Nanobody variants against a Roseomonas cytosolic protein

The surface this nanobody covers runs along a beta strand near the N terminus of its target, a cytosolic protein from Roseomonas, and spreads onto neighbouring strands and loops. It offers exposed backbone and a mix of hydrophobic and charged side chains. Every structure and binding outcome here is computed, and none has been measured.

The target sequence is: MSAVRCFLDLSTAHLSDEDRALLDACAGHDTGEVLCARTPYGWFVFASEERPEISDTLWGLFQAARGQGCEYLLFDRDAPMLEDFATFEWNA

The starting nanobody is: QVQLVESGGGMVQPGGSLRLSCAASGFTTKFLLSSWVRRAPGKGPEWVSTIDDEDGITYYADSVKGRFTISRDNAKNTLYLQMNSLKPEDTALYYCARMVRHPGTHLGSVHWGQGTQVTVSS

Backbone model:
């Protein structure tokens, strides 16, 4: 197993309020639907190969990461947006 | 050839201290985020602390605030975690994770050390 893992680096603008709530509920818990960790400006998320119970939008991002050979996504507020994927208004 | 090498783990009594180190070599791109992540037996990964490599600002999980201090020495290319007032619940395998962004792309890589075991018991 490699000690180096690739991630797709993208804006938290790609996460709906529901997606963020799901990630917050899963972060730091062993039994979560999605394996992820909270970071100061977002979430570091494992892009599983089998679809968990997540939104169509988030699943599309998992597939985009896997399509580029990445096992992870880094959602970070300062990262650029992907052109072909939905964004959501962030008013928190 | 890039490499992260962790050290400083061990067995310590409750209330004790340890200093973890993570020496980086071979990296030609600056780091984006540098973090300590821990995994207790039977648990998933838990974020402990992050330093933003650009502005030097540090962040901590609530469970370690006031007891742990993340720092770095850029001249030695080394990340540190000073752990004070250790508790049995701090027992875990501690990993150094340092991230680089690949310029001109939407891609980055996270590099992990092998982990160093911290065991807090009497």
């Amino acid at each position: 197993m490699s000690a180096v893992r690739c991630f797709l680096d993208l804006s938290t603008a790609h996460l709906s309020d529901e997606d963020r709530a799901l990630l917050d509920a899963c972060a730091g818990h062993d039994t979560g639907e999605v394996l992820c960790a909270r970071t100061p400006y977002g979430w570091f998320v494992f892009a599983s190969e089998e679809r968990p119970e997540i939104s169509d939008t988030l699943w599309g991002l998992f597939q985009a990461a896997r399509g580029q050979g990445c096992e992870y996504l880094l959602f970070d507020r300062d990262a650029p947006m992907l052109e072909d994927f939905a964004t959501f208004e962030w008013n928190a | 050839q890039v490499q992260l090498v962790e050290s400083g783990g061990g067995m310590v009594q409750p209330g004790g201290s340890l200093r973890l180190s993570c020496a980086a070599s071979g990296f030609t791109t600056k780091f984006l985020l540098s973090s300590w992540v821990r995994r207790a037996p039977g648990k998933g990964p838990e974020w402990v602390s992050t330093i933003d490599d650009e502005d030097g600002i540090t962040y901590y999980a609530d469970s370690v605030k006031g007891r742990f201090t993340i720092s770095r020495d850029n001249a030695k290319n080394t990340l540190y975690l000073q752990m004070n007032s250790l508790k049995p619940e701090d027992t875990a395998l501690y990993y150094c994770a340092r991230m680089v962004r690949h310029p001109g792309t939407h891609l980055g890589s996270v590099h992990w050390g092998q982990g160093t075991q911290v065991t807090v018991s009497s």

Residues are numbered sequentially along each chain, without an antibody numbering scheme. In the starting model, the binder's H106, G108, V110 and W112 form backbone hydrogen bonds with the target's D9, F7, R5 and A3, respectively, much as paired strands do. The binder's M99 rests against target F7 and F44, and its R101 forms a salt bridge with target D9. Each variant is built on and compared with the parent, meaning the best design so far.

True or false: with L33V+R101L, the nanobody is predicted to bind less well than the parent? True, and the parent stays. In the parent, L33 in CDR1 only grazes target L74, while R101 in CDR3 pairs with target D9. The variant cannot be placed reliably, so its contacts are unknown. Losing the positive charge is a plausible cause, but the two mutations cannot be separated here.

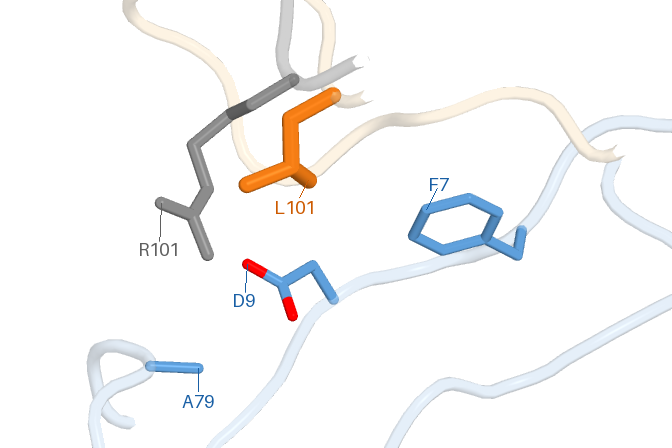
R101L beside target F7, D9 and A79, with the old side chain gray, the new one orange and target residues blue. Each close-up shows one of several predicted models, with close polar atoms joined by dashes; the text follows the consensus of the predictions, so the two can differ.

Does G108Y tend to improve or spoil predicted binding? It spoils it badly. The binder's G108, in CDR3, bonds to the backbone of target F7, and with tyrosine there no dependable bound arrangement emerges. Glycine has just a hydrogen for a side chain, so a ring may leave the backbones no room to meet.

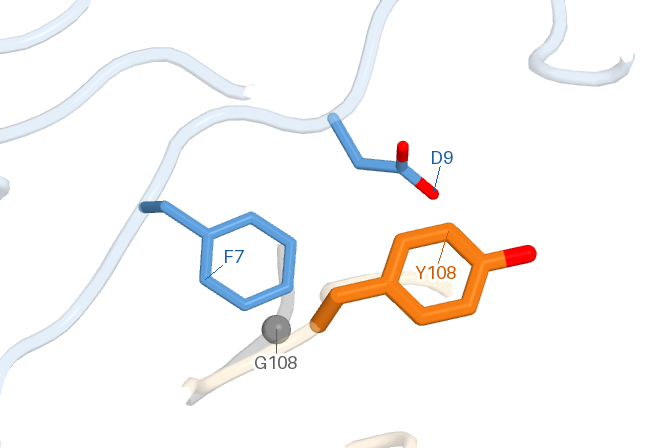
G108Y laid onto the parent's pose, with target F7 and D9.

Is R101T expected to keep, gain or lose binding? It is likely to lose some. The salt bridge to target D9 gives way to a threonine contact with target F7. Elsewhere, binder Y59 shifts from target P40 to R38, and binder L107 loosens from target L8. Short, neutral threonine apparently cannot make up for the charge pair.

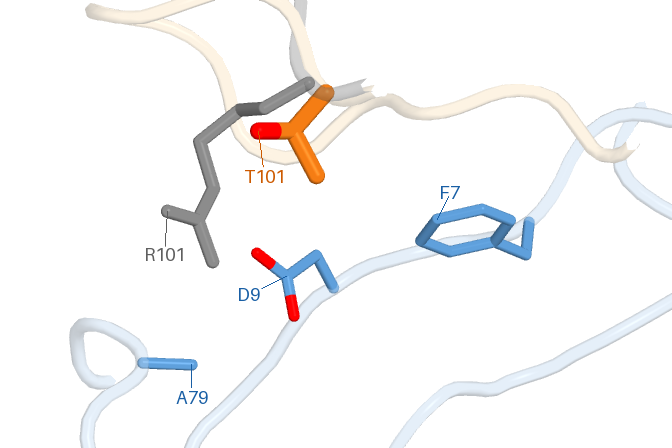
R101T with target F7, D9 and A79.

Is it true that G108M leaves predicted binding weaker than the parent's? Yes, far weaker. The model is too uncertain to show whether the backbone bond to target F7 survives. Methionine is flexible and unbranched, which suggests that the difficulty goes beyond fitting a rigid ring.

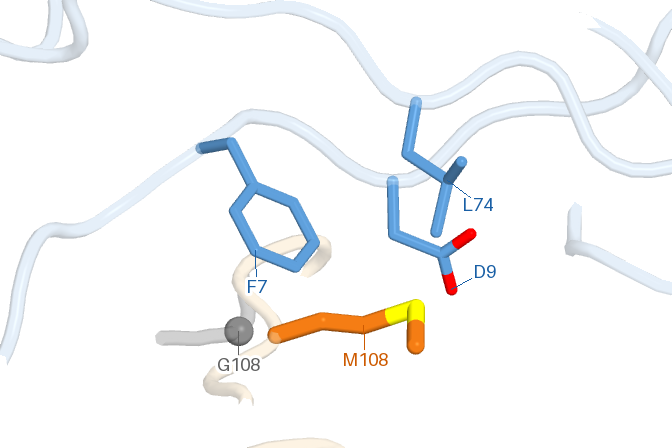
G108M with target F7, D9 and L74.

Should we expect G108D to help or harm binding? It is predicted to do great harm. Where glycine pairs with target F7, aspartate yields no trustworthy complex. Repulsion from nearby target D9 could contribute, but neutral replacements fare badly too, so crowding or a need for glycine's backbone freedom is the simpler inference.

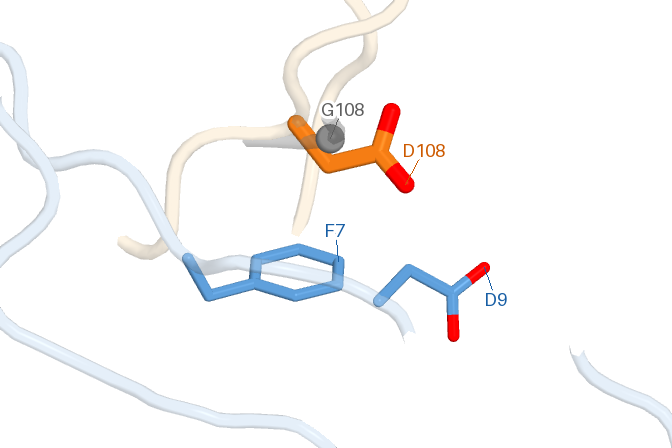
G108D with target F7 and D9.

Is S109I+V110I likely to keep, gain or lose binding? The prediction is a gain, and this variant becomes the parent. Both mutations lie in CDR3. Position 109 touches the target strand only lightly before and after. Position 110 keeps its backbone bond to target R5 and its contact with F44, while trading F7 for packing against R5 and Y72.

Further off, binder W47, I57 and Y59 pick up target F44, P40 and R38, respectively, as Y59 leaves P40 and binder L107 and H111 loosen from target L8 and V4. Isoleucine's extra carbon may fill the space at 110 better, though neither mutation is tested alone.

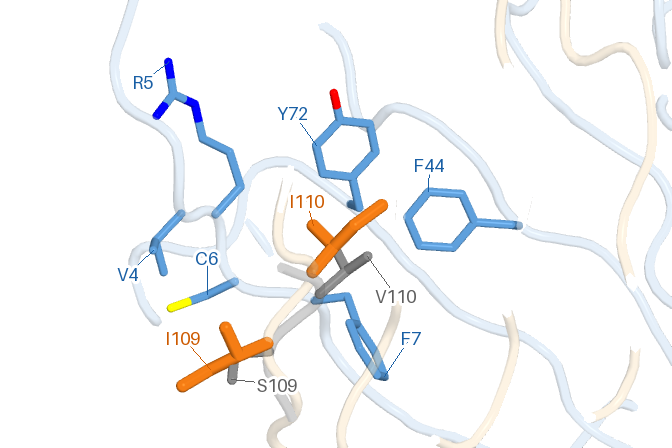
S109I+V110I with target V4, R5, C6, F7, F44 and Y72.

True or false: L107S lowers predicted binding relative to this parent? True, so leucine stays. This CDR3 residue brushes target F7, L8, D9, Q68 and C70, and serine keeps those light contacts except the one with Q68, on a helix. New packing appears elsewhere, including binder T50 against target T39, so the contacts explain little. Leucine may shield a patch that small, polar serine leaves exposed.

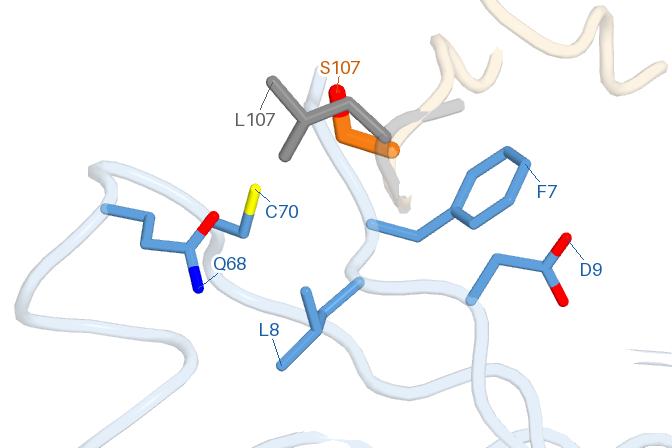
L107S with target F7, L8, D9, Q68 and C70.

Does V100M+H111Y improve or spoil modelled binding? It seems to do neither, and the pair is not carried forward. In CDR3, methionine at 100 skims target F7 just as valine does, while tyrosine at 111 sits more firmly against target V4 than histidine does. Binder L4 also gains a hydrogen bond to target S2, and binder D52 loses touch with target P40. A closer local fit need not improve the whole interface.

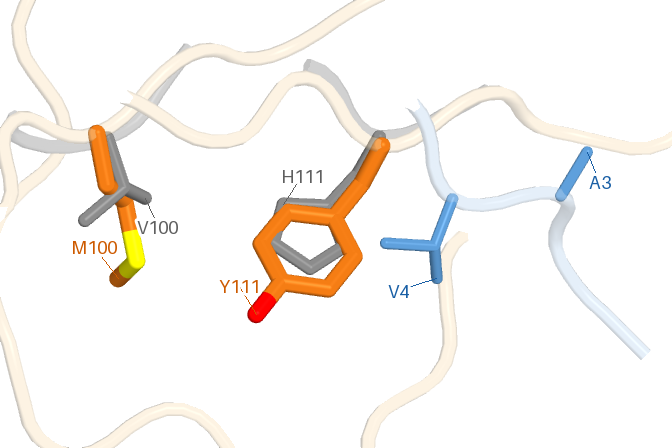
V100M+H111Y with target A3 and V4.

Would L32Y be expected to keep, gain or lose binding? It is likely to gain, and it becomes the parent. Leucine at this CDR1 position only just reaches target F7 and L74. Tyrosine lies against target Y41, L74 and D76 and hydrogen bonds to D76. That chemistry plausibly suits a mixed patch, with a ring for the hydrophobic part and a hydroxyl for the acid. Binder framework residues L4 and Q114 also gain hydrogen bonds to target S2 and M1, so some benefit may be indirect.

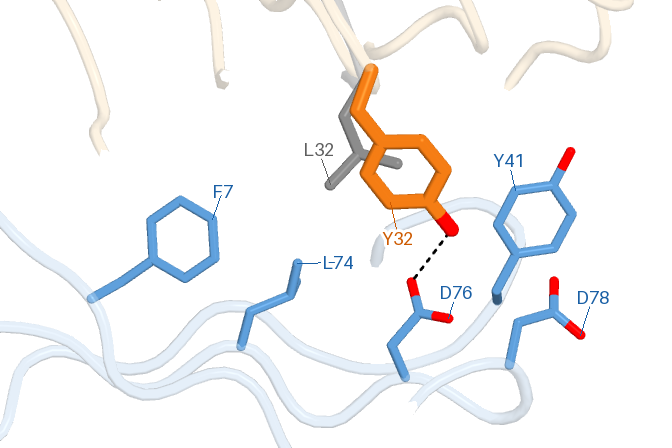
L32Y with target F7, Y41, L74, D76 and D78.

Is it true that with L33F the nanobody no longer matches the parent's predicted binding? It is true. In this parent, L33 nestles against target T39, Y41 and L74. Phenylalanine keeps T39 but exchanges the others for F44, and the binder's neighbouring Y32 loses its packing against target D76. The larger ring seems to disturb how CDR1 sits.

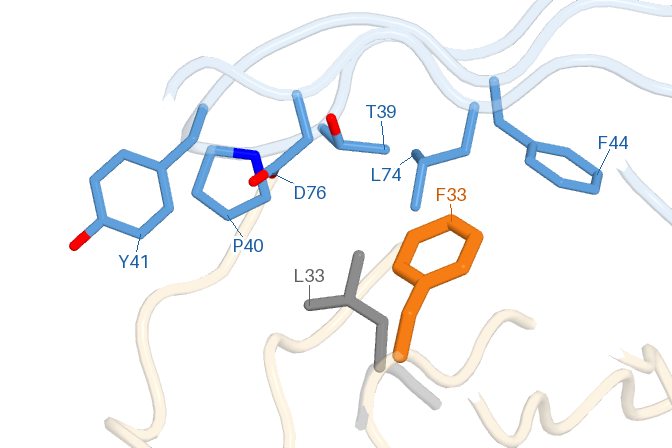
L33F with target T39, P40, Y41, F44, L74 and D76.

Does R101I tend to strengthen or weaken computed binding? It weakens it greatly. The binder's R101 now forms salt bridges with both D9 and D76 of the target, whereas isoleucine just leans on target F7. Binder Q114 also loses its hold on target M1. As with threonine, a contact with F7 looks like a poor substitute for a positive charge beside these acids.

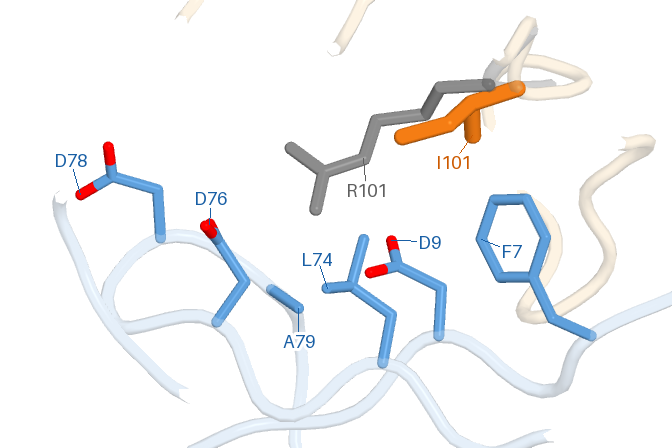
R101I with target F7, D9, L74, D76, D78 and A79.

Is I109V predicted to keep, gain or lose binding? It is likely to keep it, and the parent retains isoleucine. Valine settles against target V4, which isoleucine only grazes, while the binder loses hydrogen bonds to target M1 and S2 and the contact between its L33 and target L74. Either branched side chain appears acceptable.

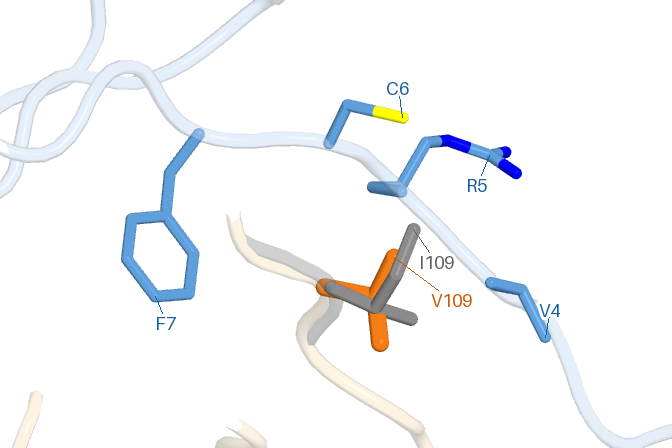
I109V with target V4, R5, C6 and F7.

True or false: Y32K is expected to bind less well than the parent? True. Tyrosine's packing against target Y41, L74 and D76 disappears along with its hydrogen bond, and lysine finds no lasting partner. One might expect a salt bridge to D76, but a nearby opposite charge does not guarantee one. The result supports a role for tyrosine's shape and hydroxyl.

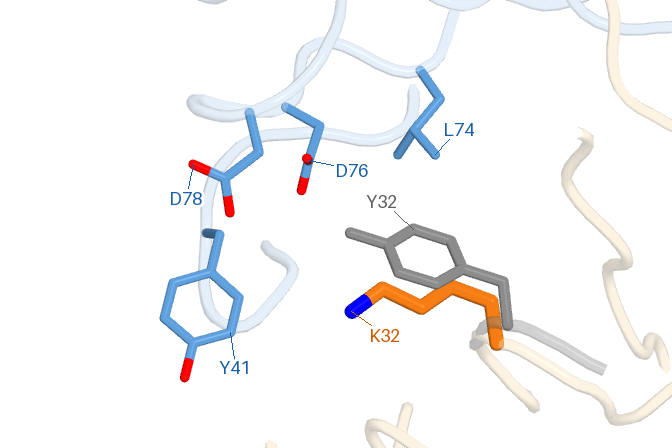
Y32K with target Y41, L74, D76 and D78.

Does I57T help or hurt predicted binding? It makes little difference, and the parent is unchanged. Isoleucine in CDR2 touches P40 and Y41 in a target loop, while threonine holds only P40. This position's contact with Y41 therefore seems dispensable.

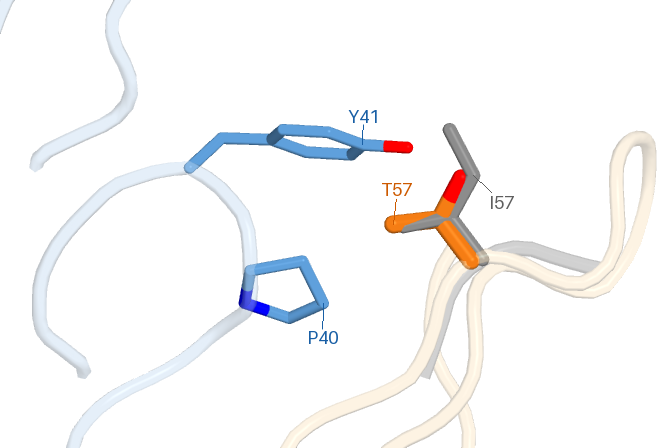
I57T with target P40 and Y41.

Is Y32V+G108I expected to keep, gain or lose binding? It is likely to lose a great deal. The parent's Y32 bonds to target D76 and its G108 to target F7, but the variant's placement is too doubtful to read contacts from. The earlier glycine replacements suggest that G108I could be enough, although removing the tyrosine may add to the loss.

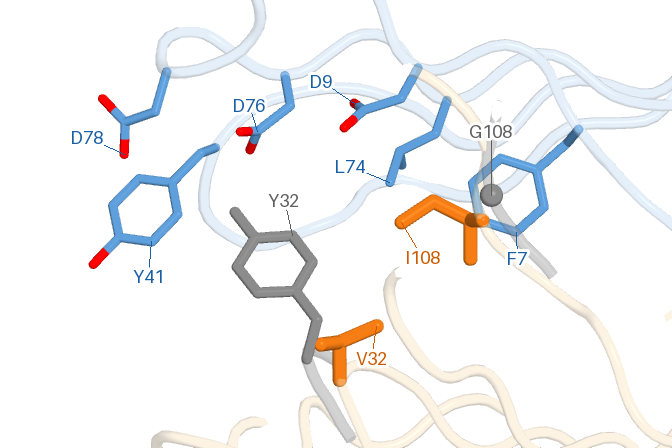
Y32V+G108I with target F7, D9, Y41, L74, D76 and D78.

Is it true that I110F falls short of the parent in predicted binding? Yes, by a wide margin. Yet phenylalanine keeps isoleucine's backbone bond to target R5 and its packing with R5, F44 and Y72, so the local contacts do not explain the drop. The visible change is in CDR1, where binder Y32 and L33 both lose target L74. Perhaps the bulky ring shifts the nanobody enough to loosen that patch.

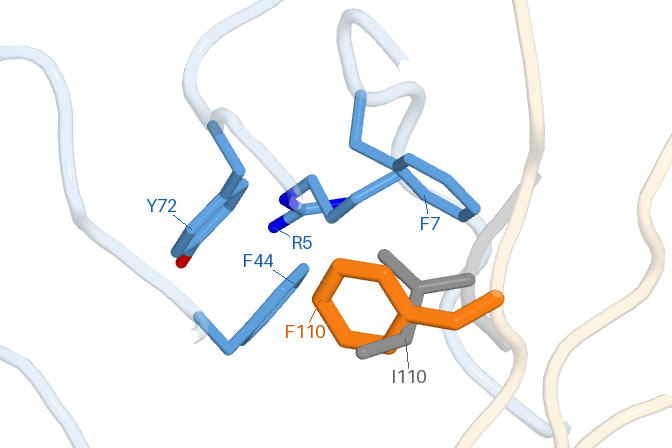
I110F with target R5, F7, F44 and Y72.

Does G108F+I110L tend to improve or spoil modelled binding? It spoils it severely. In the parent these positions bond to the backbone of target F7 and R5, and the variant has no reliable docked structure to compare. The result matches every other replacement of G108, so it says little about leucine at 110.

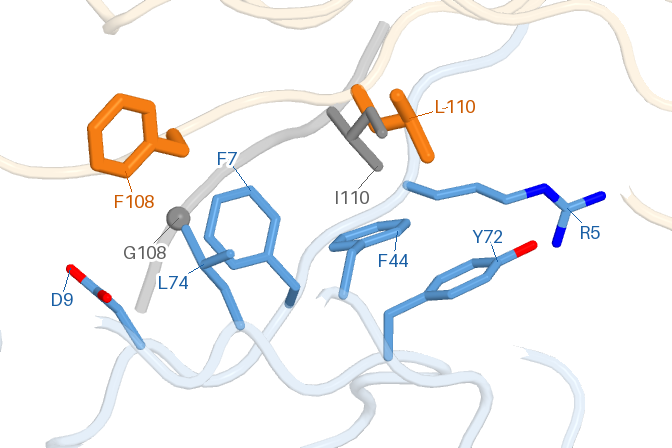
G108F+I110L with target R5, F7, D9, F44, Y72 and L74.

The best design of the series carries L32Y+S109I+V110I. Its predicted binding is far better than the starting nanobody's, with moderate confidence in the modelled interface.

Its sequence is: QVQLVESGGGMVQPGGSLRLSCAASGFTTKFYLSSWVRRAPGKGPEWVSTIDDEDGITYYADSVKGRFTISRDNAKNTLYLQMNSLKPEDTALYYCARMVRHPGTHLGIIHWGQGTQVTVSS

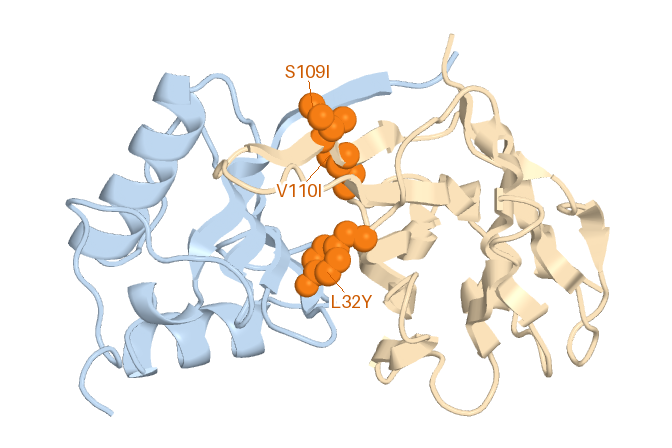
The whole final complex, with the target pale blue, the binder pale orange and side chains that differ from the start as orange spheres.

Against this target, the predictions favor a binder that pairs its backbone with the N-terminal strand through positions 106, 108, 110 and 112. Glycine is strongly preferred at 108, where aromatic, flexible and acidic replacements all fare badly. Position 110 suits a medium-sized branched hydrophobic residue, with isoleucine favored alongside isoleucine or valine at 109. Leucine does better than serine at 107.

Beside that strand, the predictions favor arginine at binder position 101, facing target D9 and D76, and tyrosine at 32, covering target Y41 and L74 while bonding to D76. Leucine fits next to it at 33. Binder positions 57, 100 and 111 tolerate the changes tried. The changes to avoid are adding a side chain at 108, removing the charge at 101, exchanging the tyrosine at 32 for lysine, and enlarging 33 or 110 to phenylalanine.